User: The target is a PepSY domain-containing protein from Streptomyces: MTGPLTSTTDRRRARSTRRARGTRPVRGTGVSALAVAGALLATGAACEGPPPSPHPEVLPQVEAPYERAVRMALDEVPGSRLVSVTLRRVSDPRPVWYTRVAARDGTLHAVRVEAVHGRLLGTAVPDGQSAADKERVATLVASAKVLPEAAVEQVKGPEFGKVSGIRLEWDRRHEAVWRVEVTTVRRDDTQTYLVDAVTKDVLDRRTGSPA
The starting design is a 72-residue minibinder: MRIRLKPKEDGYGRDYFRLTLEVDGREYLIVGPAESPEDYDAVEALMALLSPEQRRELAAALEEFYRRHFAR
How does it sit?

Reply: The binder's Gly11–Tyr12 loop lies against target Leu74, Arg81, Leu82, Leu147 and Pro148. Along the following strand, binder Arg14 pairs with target Glu149, while Tyr16 and Arg18 meet target Asp75. Binder Val31 and Asp39 reach target Arg71, and Pro37, Tyr40, Glu44, Glu63 and Tyr66 touch the target between Gly30 and Leu40. All structures and binding effects here are computational judgments from a predicted interface, not measurements.

User: What about lysine in place of Met47 and methionine in place of Ala59 on the binder?

Reply: Both are helical. Met47 has no lasting target contact, and Ala59 grazes target Leu34. The variant is expected to be a much weaker binder, with no reliable pose. Such sparse contacts don't explain the loss.

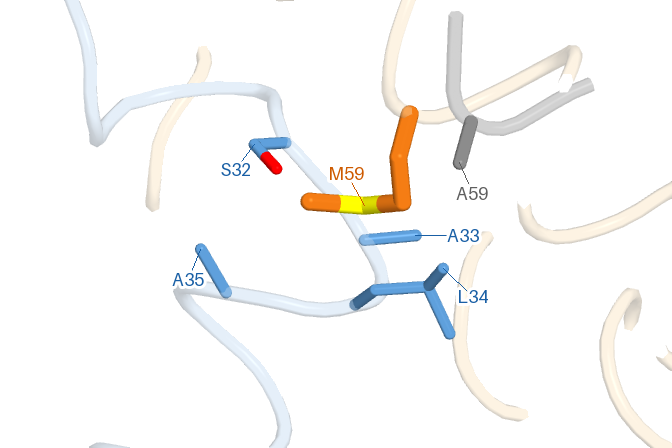
Methionine in place of Ala59, overlaid on the earlier pose near target Leu34, with the old side chain gray, the new one orange and target residues blue. Here and below, any dashes link polar atoms that lie close in one sampled model; the text follows the consensus of the predictions, so the two can differ.

User: And glutamine in place of Arg14, with tyrosine in place of Arg18?

Reply: Arg14 packs against target Leu147 and forms a salt bridge with Glu149; Arg18 forms one with target Asp75. These mutations are predicted to weaken binding greatly, leaving the pose uncertain. Removing both positive charges opposite acidic residues is a likely cause.

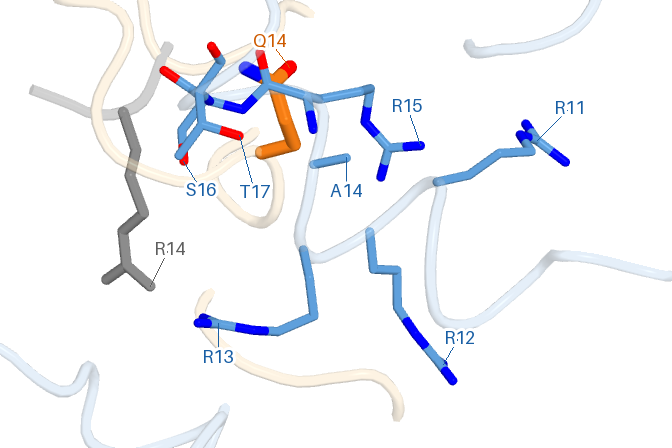
Glutamine in place of Arg14, overlaid on the earlier pose near target Arg11 to Thr17.

User: Arginine in place of Phe17, and alanine in place of Leu29?

Reply: Of these strand residues, only Leu29 reaches the target, brushing Arg68 and Met72. The pair is computed to be highly unfavorable, and no dependable pose emerges. Losing two hydrophobic side chains may destabilize the binder's own sheet.

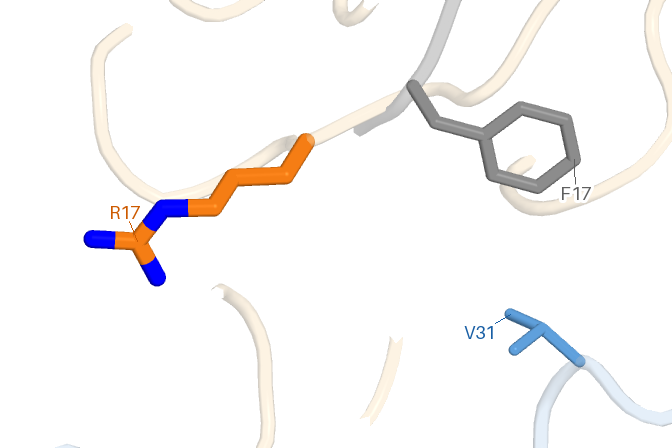
Arginine in place of Phe17, overlaid on the earlier pose near target Val31.

User: What happens with methionine in place of Leu29 and arginine in place of Glu35?

Reply: Leu29 has those same light contacts, and loop residue Glu35 skims target Arg24. Predicted binding is about unchanged, so neither mutation is kept. In a different pose, Met29 brushes target Asp75 and Glu76, and Arg35 finds no regular partner.

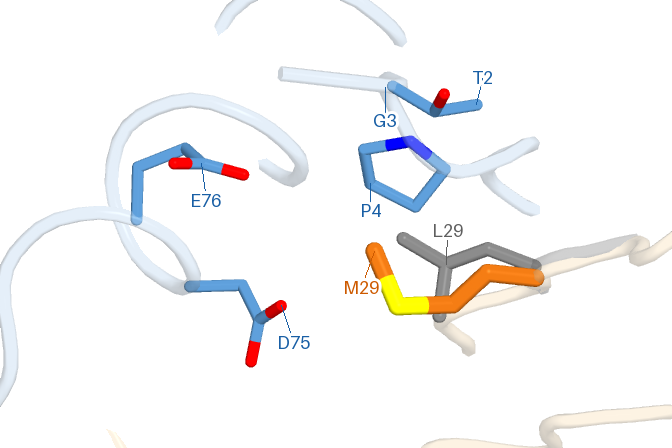
Methionine in place of Leu29, with the old binder overlaid on the new pose near target Asp75 and Glu76.

User: Glutamate in place of Asp39, serine in place of Ala71 and phenylalanine in place of Arg72?

Reply: Asp39 forms a salt bridge with target Arg71; the other two, at the binder's tail, have no stable target contacts. The variant is far inferior by the score and lacks a trustworthy pose. The longer acid might misalign the bridge, but the tail changes could also matter.

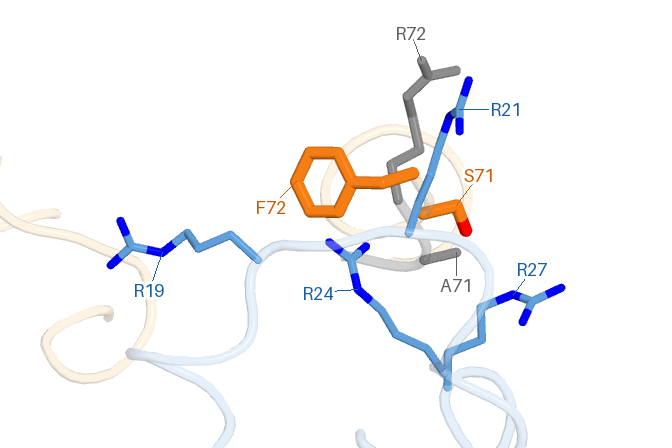
Serine in place of Ala71 and phenylalanine in place of Arg72, overlaid on the earlier pose near target Arg19, Arg21, Arg24 and Arg27.

User: How about glutamate in place of Gly11, glutamine in place of Ser36 and leucine in place of Tyr66?

Reply: Gly11's backbone hydrogen-bonds to target Arg81, Ser36 has no consistent partner, and Tyr66 rests on target Gly30 and Val31. The combination is predicted to diminish binding sharply, with no clear placement. Glycine allows backbone shapes that other residues resist, so replacing it may distort the loop.

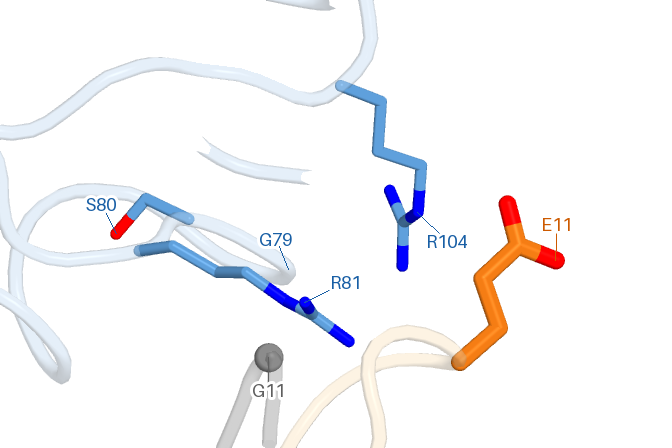
Glutamate in place of Gly11, overlaid on the earlier pose near target Gly79, Ser80 and Arg81.

User: Asparagine in place of Glu35, and aspartate in place of Glu63?

Reply: Glu35 skims target Arg24, and helical Glu63 hydrogen-bonds to target Ser32. The computed effect is roughly neutral, so the starting design stays. The pose differs: Asn35 grazes target Arg71 and Asp63 has no lasting contact, suggesting the Ser32 bond is dispensable.

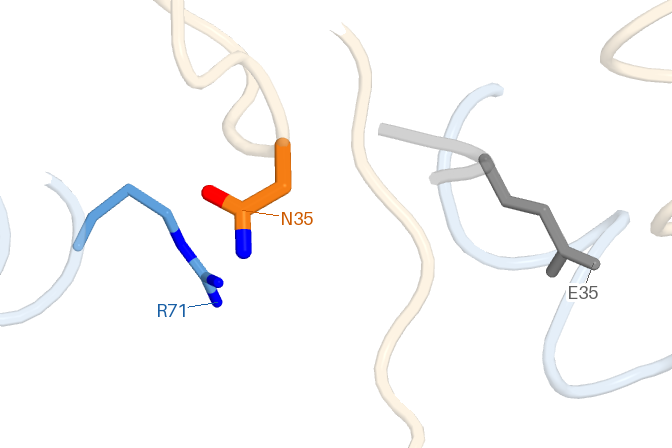
Asparagine in place of Glu35, with the old binder overlaid on the new pose near target Arg71.

User: Proline in place of Asp15, and aspartate in place of Tyr40?

Reply: Asp15, on a strand, brushes target Arg19, while loop residue Tyr40 packs against target Ala33 and Val36. This variant is expected to be a stronger binder and becomes the best design so far. In its new pose, Asp40 forms a salt bridge with target Arg71, and Pro15 has no regular contact. The charge pairing may help, as may proline's stiffening of the backbone.

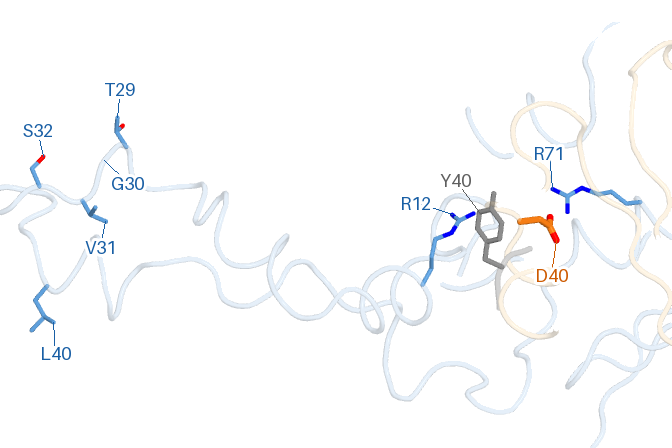
Aspartate in place of Tyr40, with target residues including Val31, Ser32 and Arg71.

User: On that design, aspartate in place of Glu27, alanine in place of Glu38 and arginine in place of Leu49?

Reply: They sit on a strand, a loop and a helix respectively, none in sustained contact with the target. Together they are predicted to boost binding, and all are carried into the best design so far. The pose shifts and Asp40's salt bridge no longer holds. Of the new residues, only Arg49 reaches the target, grazing His117, so the contacts don't account for the gain.

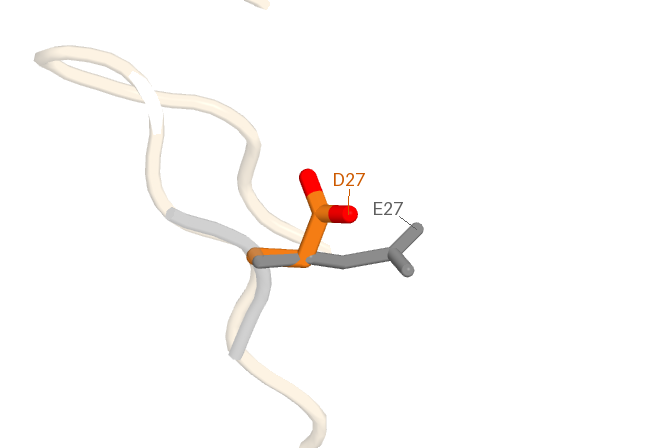
Aspartate in place of Glu27, with no target residue close enough to draw.

User: Proline in place of Ser36, glutamate in place of Asp41 and arginine in place of Gln54?

Reply: Only helical Asp41 meets the target, lightly, at Ala14 and Arg68. The set is computed to be unfavorable and is dropped. The pose shifts, Glu41 brushes target Glu63, and binder Lys8 gains a salt bridge with target Asp75. Bringing two acids together may cost something, and an extra bridge evidently guarantees no gain.

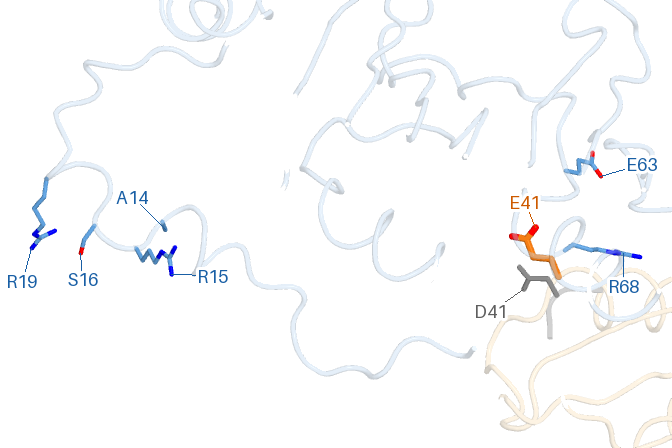
Glutamate in place of Asp41, with target residues including Ala14, Glu63 and Arg68.

User: Phenylalanine in place of both Gly11 and Asp39, with valine in place of Asp40?

Reply: Gly11's backbone now hydrogen-bonds to target Arg81 and the backbone of Ser80; neither aspartate has a firm partner. Binding is predicted to weaken drastically, and the pose is unresolved. A bulky ring could disrupt that close backbone pairing, though losing two acids may contribute.

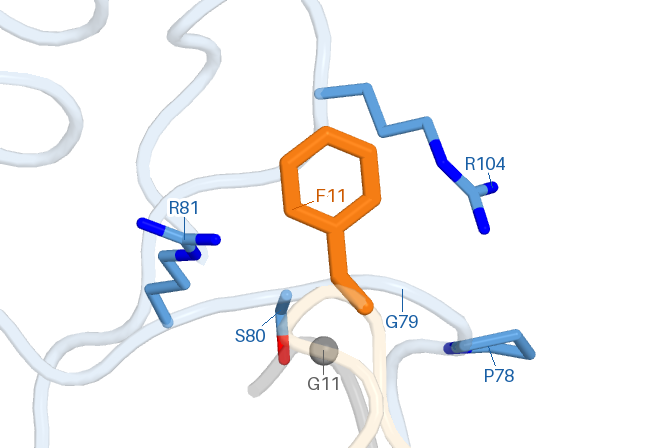
Phenylalanine in place of Gly11, overlaid on the earlier pose near target Pro78 to Arg81.

User: Valine in place of Asp10, and glutamate in place of Gly32?

Reply: Both are strand residues: Asp10 leans on target Leu74, and Gly32 skims target Arg71. By the score, the variant is greatly inferior, with no credible pose. Although both swaps look chemically complementary, valine may reshape the adjoining loop, or glutamate may lack room.

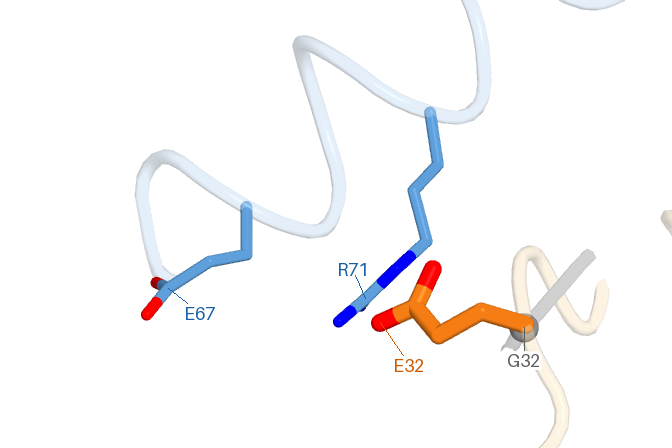
Glutamate in place of Gly32, overlaid on the earlier pose near target Glu67 and Arg71.

User: Phenylalanine in place of both Gly11 and Arg49, plus leucine in place of Arg14?

Reply: Gly11 bonds to target Ser80 and Arg81, Arg14 meets target Leu147 and Glu149, and Arg49 grazes target His117. A far weaker binder is expected, its placement uncertain. Leucine could preserve packing but not the salt bridge, and phenylalanine may again strain the loop.

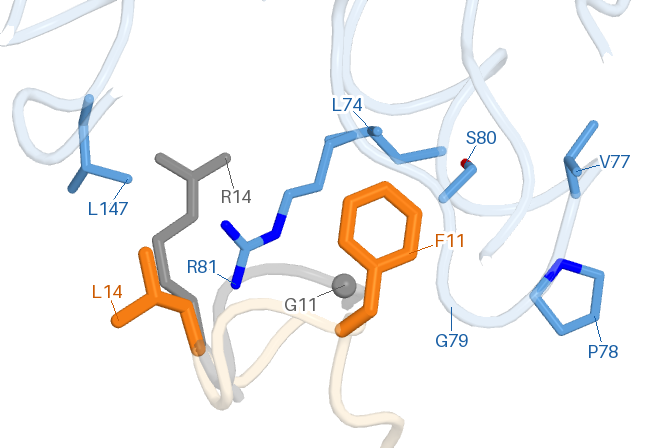
Phenylalanine in place of Gly11 and leucine in place of Arg14, overlaid on the earlier pose near target Ser80, Arg81 and Leu147.

User: Aspartate in place of Arg14, tyrosine in place of Asp40 and serine in place of Asp41?

Reply: Arg14 pairs with target Glu149, Asp40 has no settled partner, and Asp41 brushes target Ala14 and Arg68. These mutations are computed to be strongly unfavorable, yielding no reliable pose. Aspartate would probably repel Glu149, and Tyr40 also reverses part of an earlier improvement.

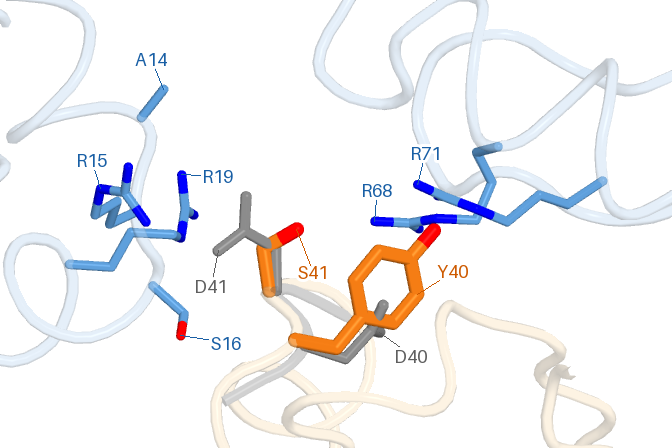
Tyrosine in place of Asp40 and serine in place of Asp41, overlaid on the earlier pose near target Ala14, Arg68 and Arg71.

User: Aspartate in place of Tyr12, with tyrosine in place of Arg18?

Reply: Tyr12 nestles among target Leu74, Arg81, Leu147 and Pro148 and hydrogen-bonds to the Leu82 backbone. Arg18 packs and pairs with target Asp75. The changes are predicted to diminish binding severely, with no convincing pose. They likely put a charge in a largely hydrophobic pocket while removing a salt bridge.

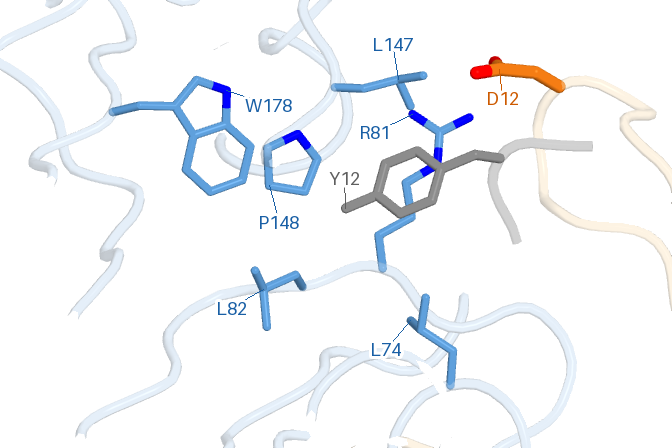
Aspartate in place of Tyr12, overlaid on the earlier pose near target Leu74, Leu82, Leu147 and Pro148.

User: Serine in place of both Gly11 and Glu44, and tyrosine in place of Gly32?

Reply: Gly11 makes its backbone bonds, Gly32 skims target Arg71, and helical Glu44 brushes target Thr17 and Arg19. This variant is expected to bind much more weakly and has no well-defined pose. Either glycine site may be too tight for a side chain.

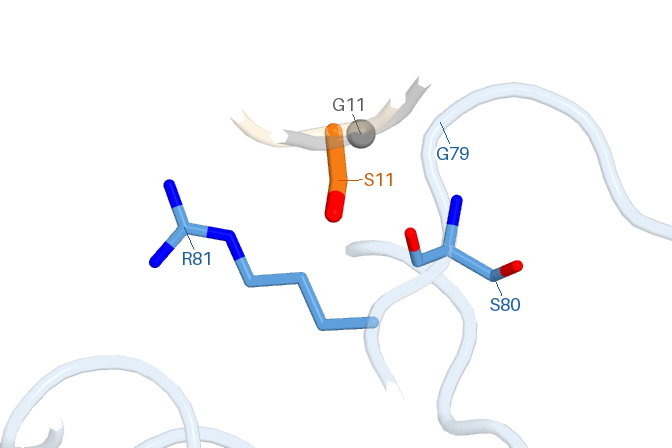
Serine in place of Gly11, overlaid on the earlier pose near target Gly79, Ser80 and Arg81.

User: Phenylalanine in place of Tyr12, methionine in place of Leu29 and glutamate in place of Val31?

Reply: Tyr12 occupies its pocket, Leu29 grazes target Met72 and Glu76, and Val31 packs against target Arg71, Met72 and Asp75. The variant is far inferior by the score, and its pose is doubtful. Met29 was tolerated in an earlier design, so likelier causes are the lost tyrosine hydroxyl or an acid beside target Asp75.

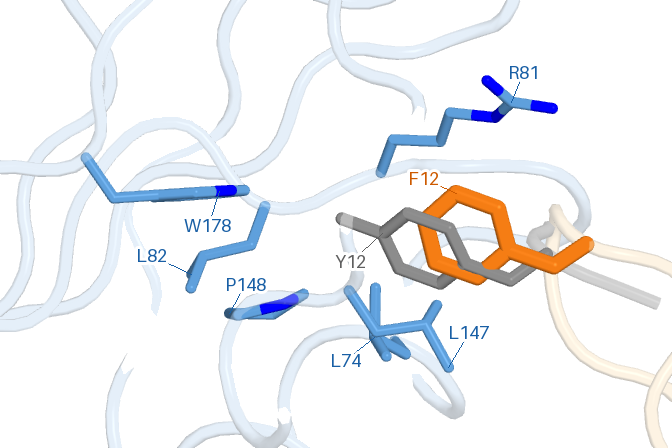
Phenylalanine in place of Tyr12, overlaid on the earlier pose near target Leu74, Arg81, Leu82 and Trp178.

User: Which design is best overall?

Reply: The one carrying Pro15, Asp27, Ala38, Asp40 and Arg49. It has a confidently modelled interface and is expected to be a much stronger binder than the start.
Its sequence is: MRIRLKPKEDGYGRPYFRLTLEVDGRDYLIVGPAESPADDDAVEALMARLSPEQRRELAAALEEFYRRHFAR

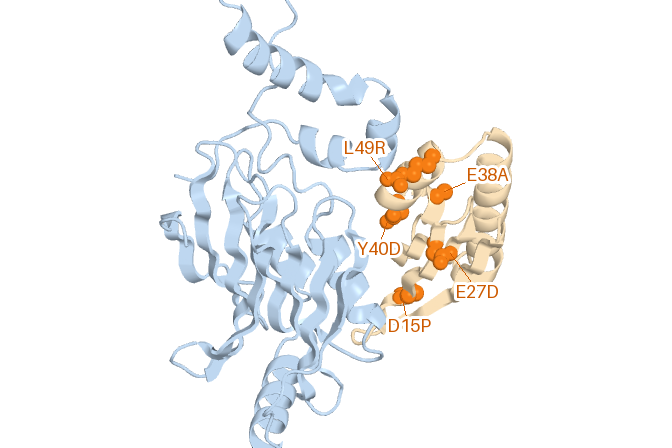
The final complex, with the target pale blue, the binder pale orange and side chains that differ from the start as orange spheres.

User: What does this target want from a binder?

Reply: The predictions favor glycine at binder position 11, for backbone bonds to target Ser80 and Arg81, and tyrosine at 12, with its ring among target Leu74, Leu147 and Pro148 and a hydrogen bond to Leu82. They favor arginines at 14 and 18, facing target Glu149 and Asp75, with Tyr16 also bonding to Asp75. Binder Asp10 rests on target Leu74, while compact, nonpolar Val31 and Pro33 lie against the helix bearing target Arg71.

They argue against side chains at binder positions 11 and 32, removing either arginine's charge, and acids at 12 or 31. Because mutations always come in groups, each of these preferences is an inference.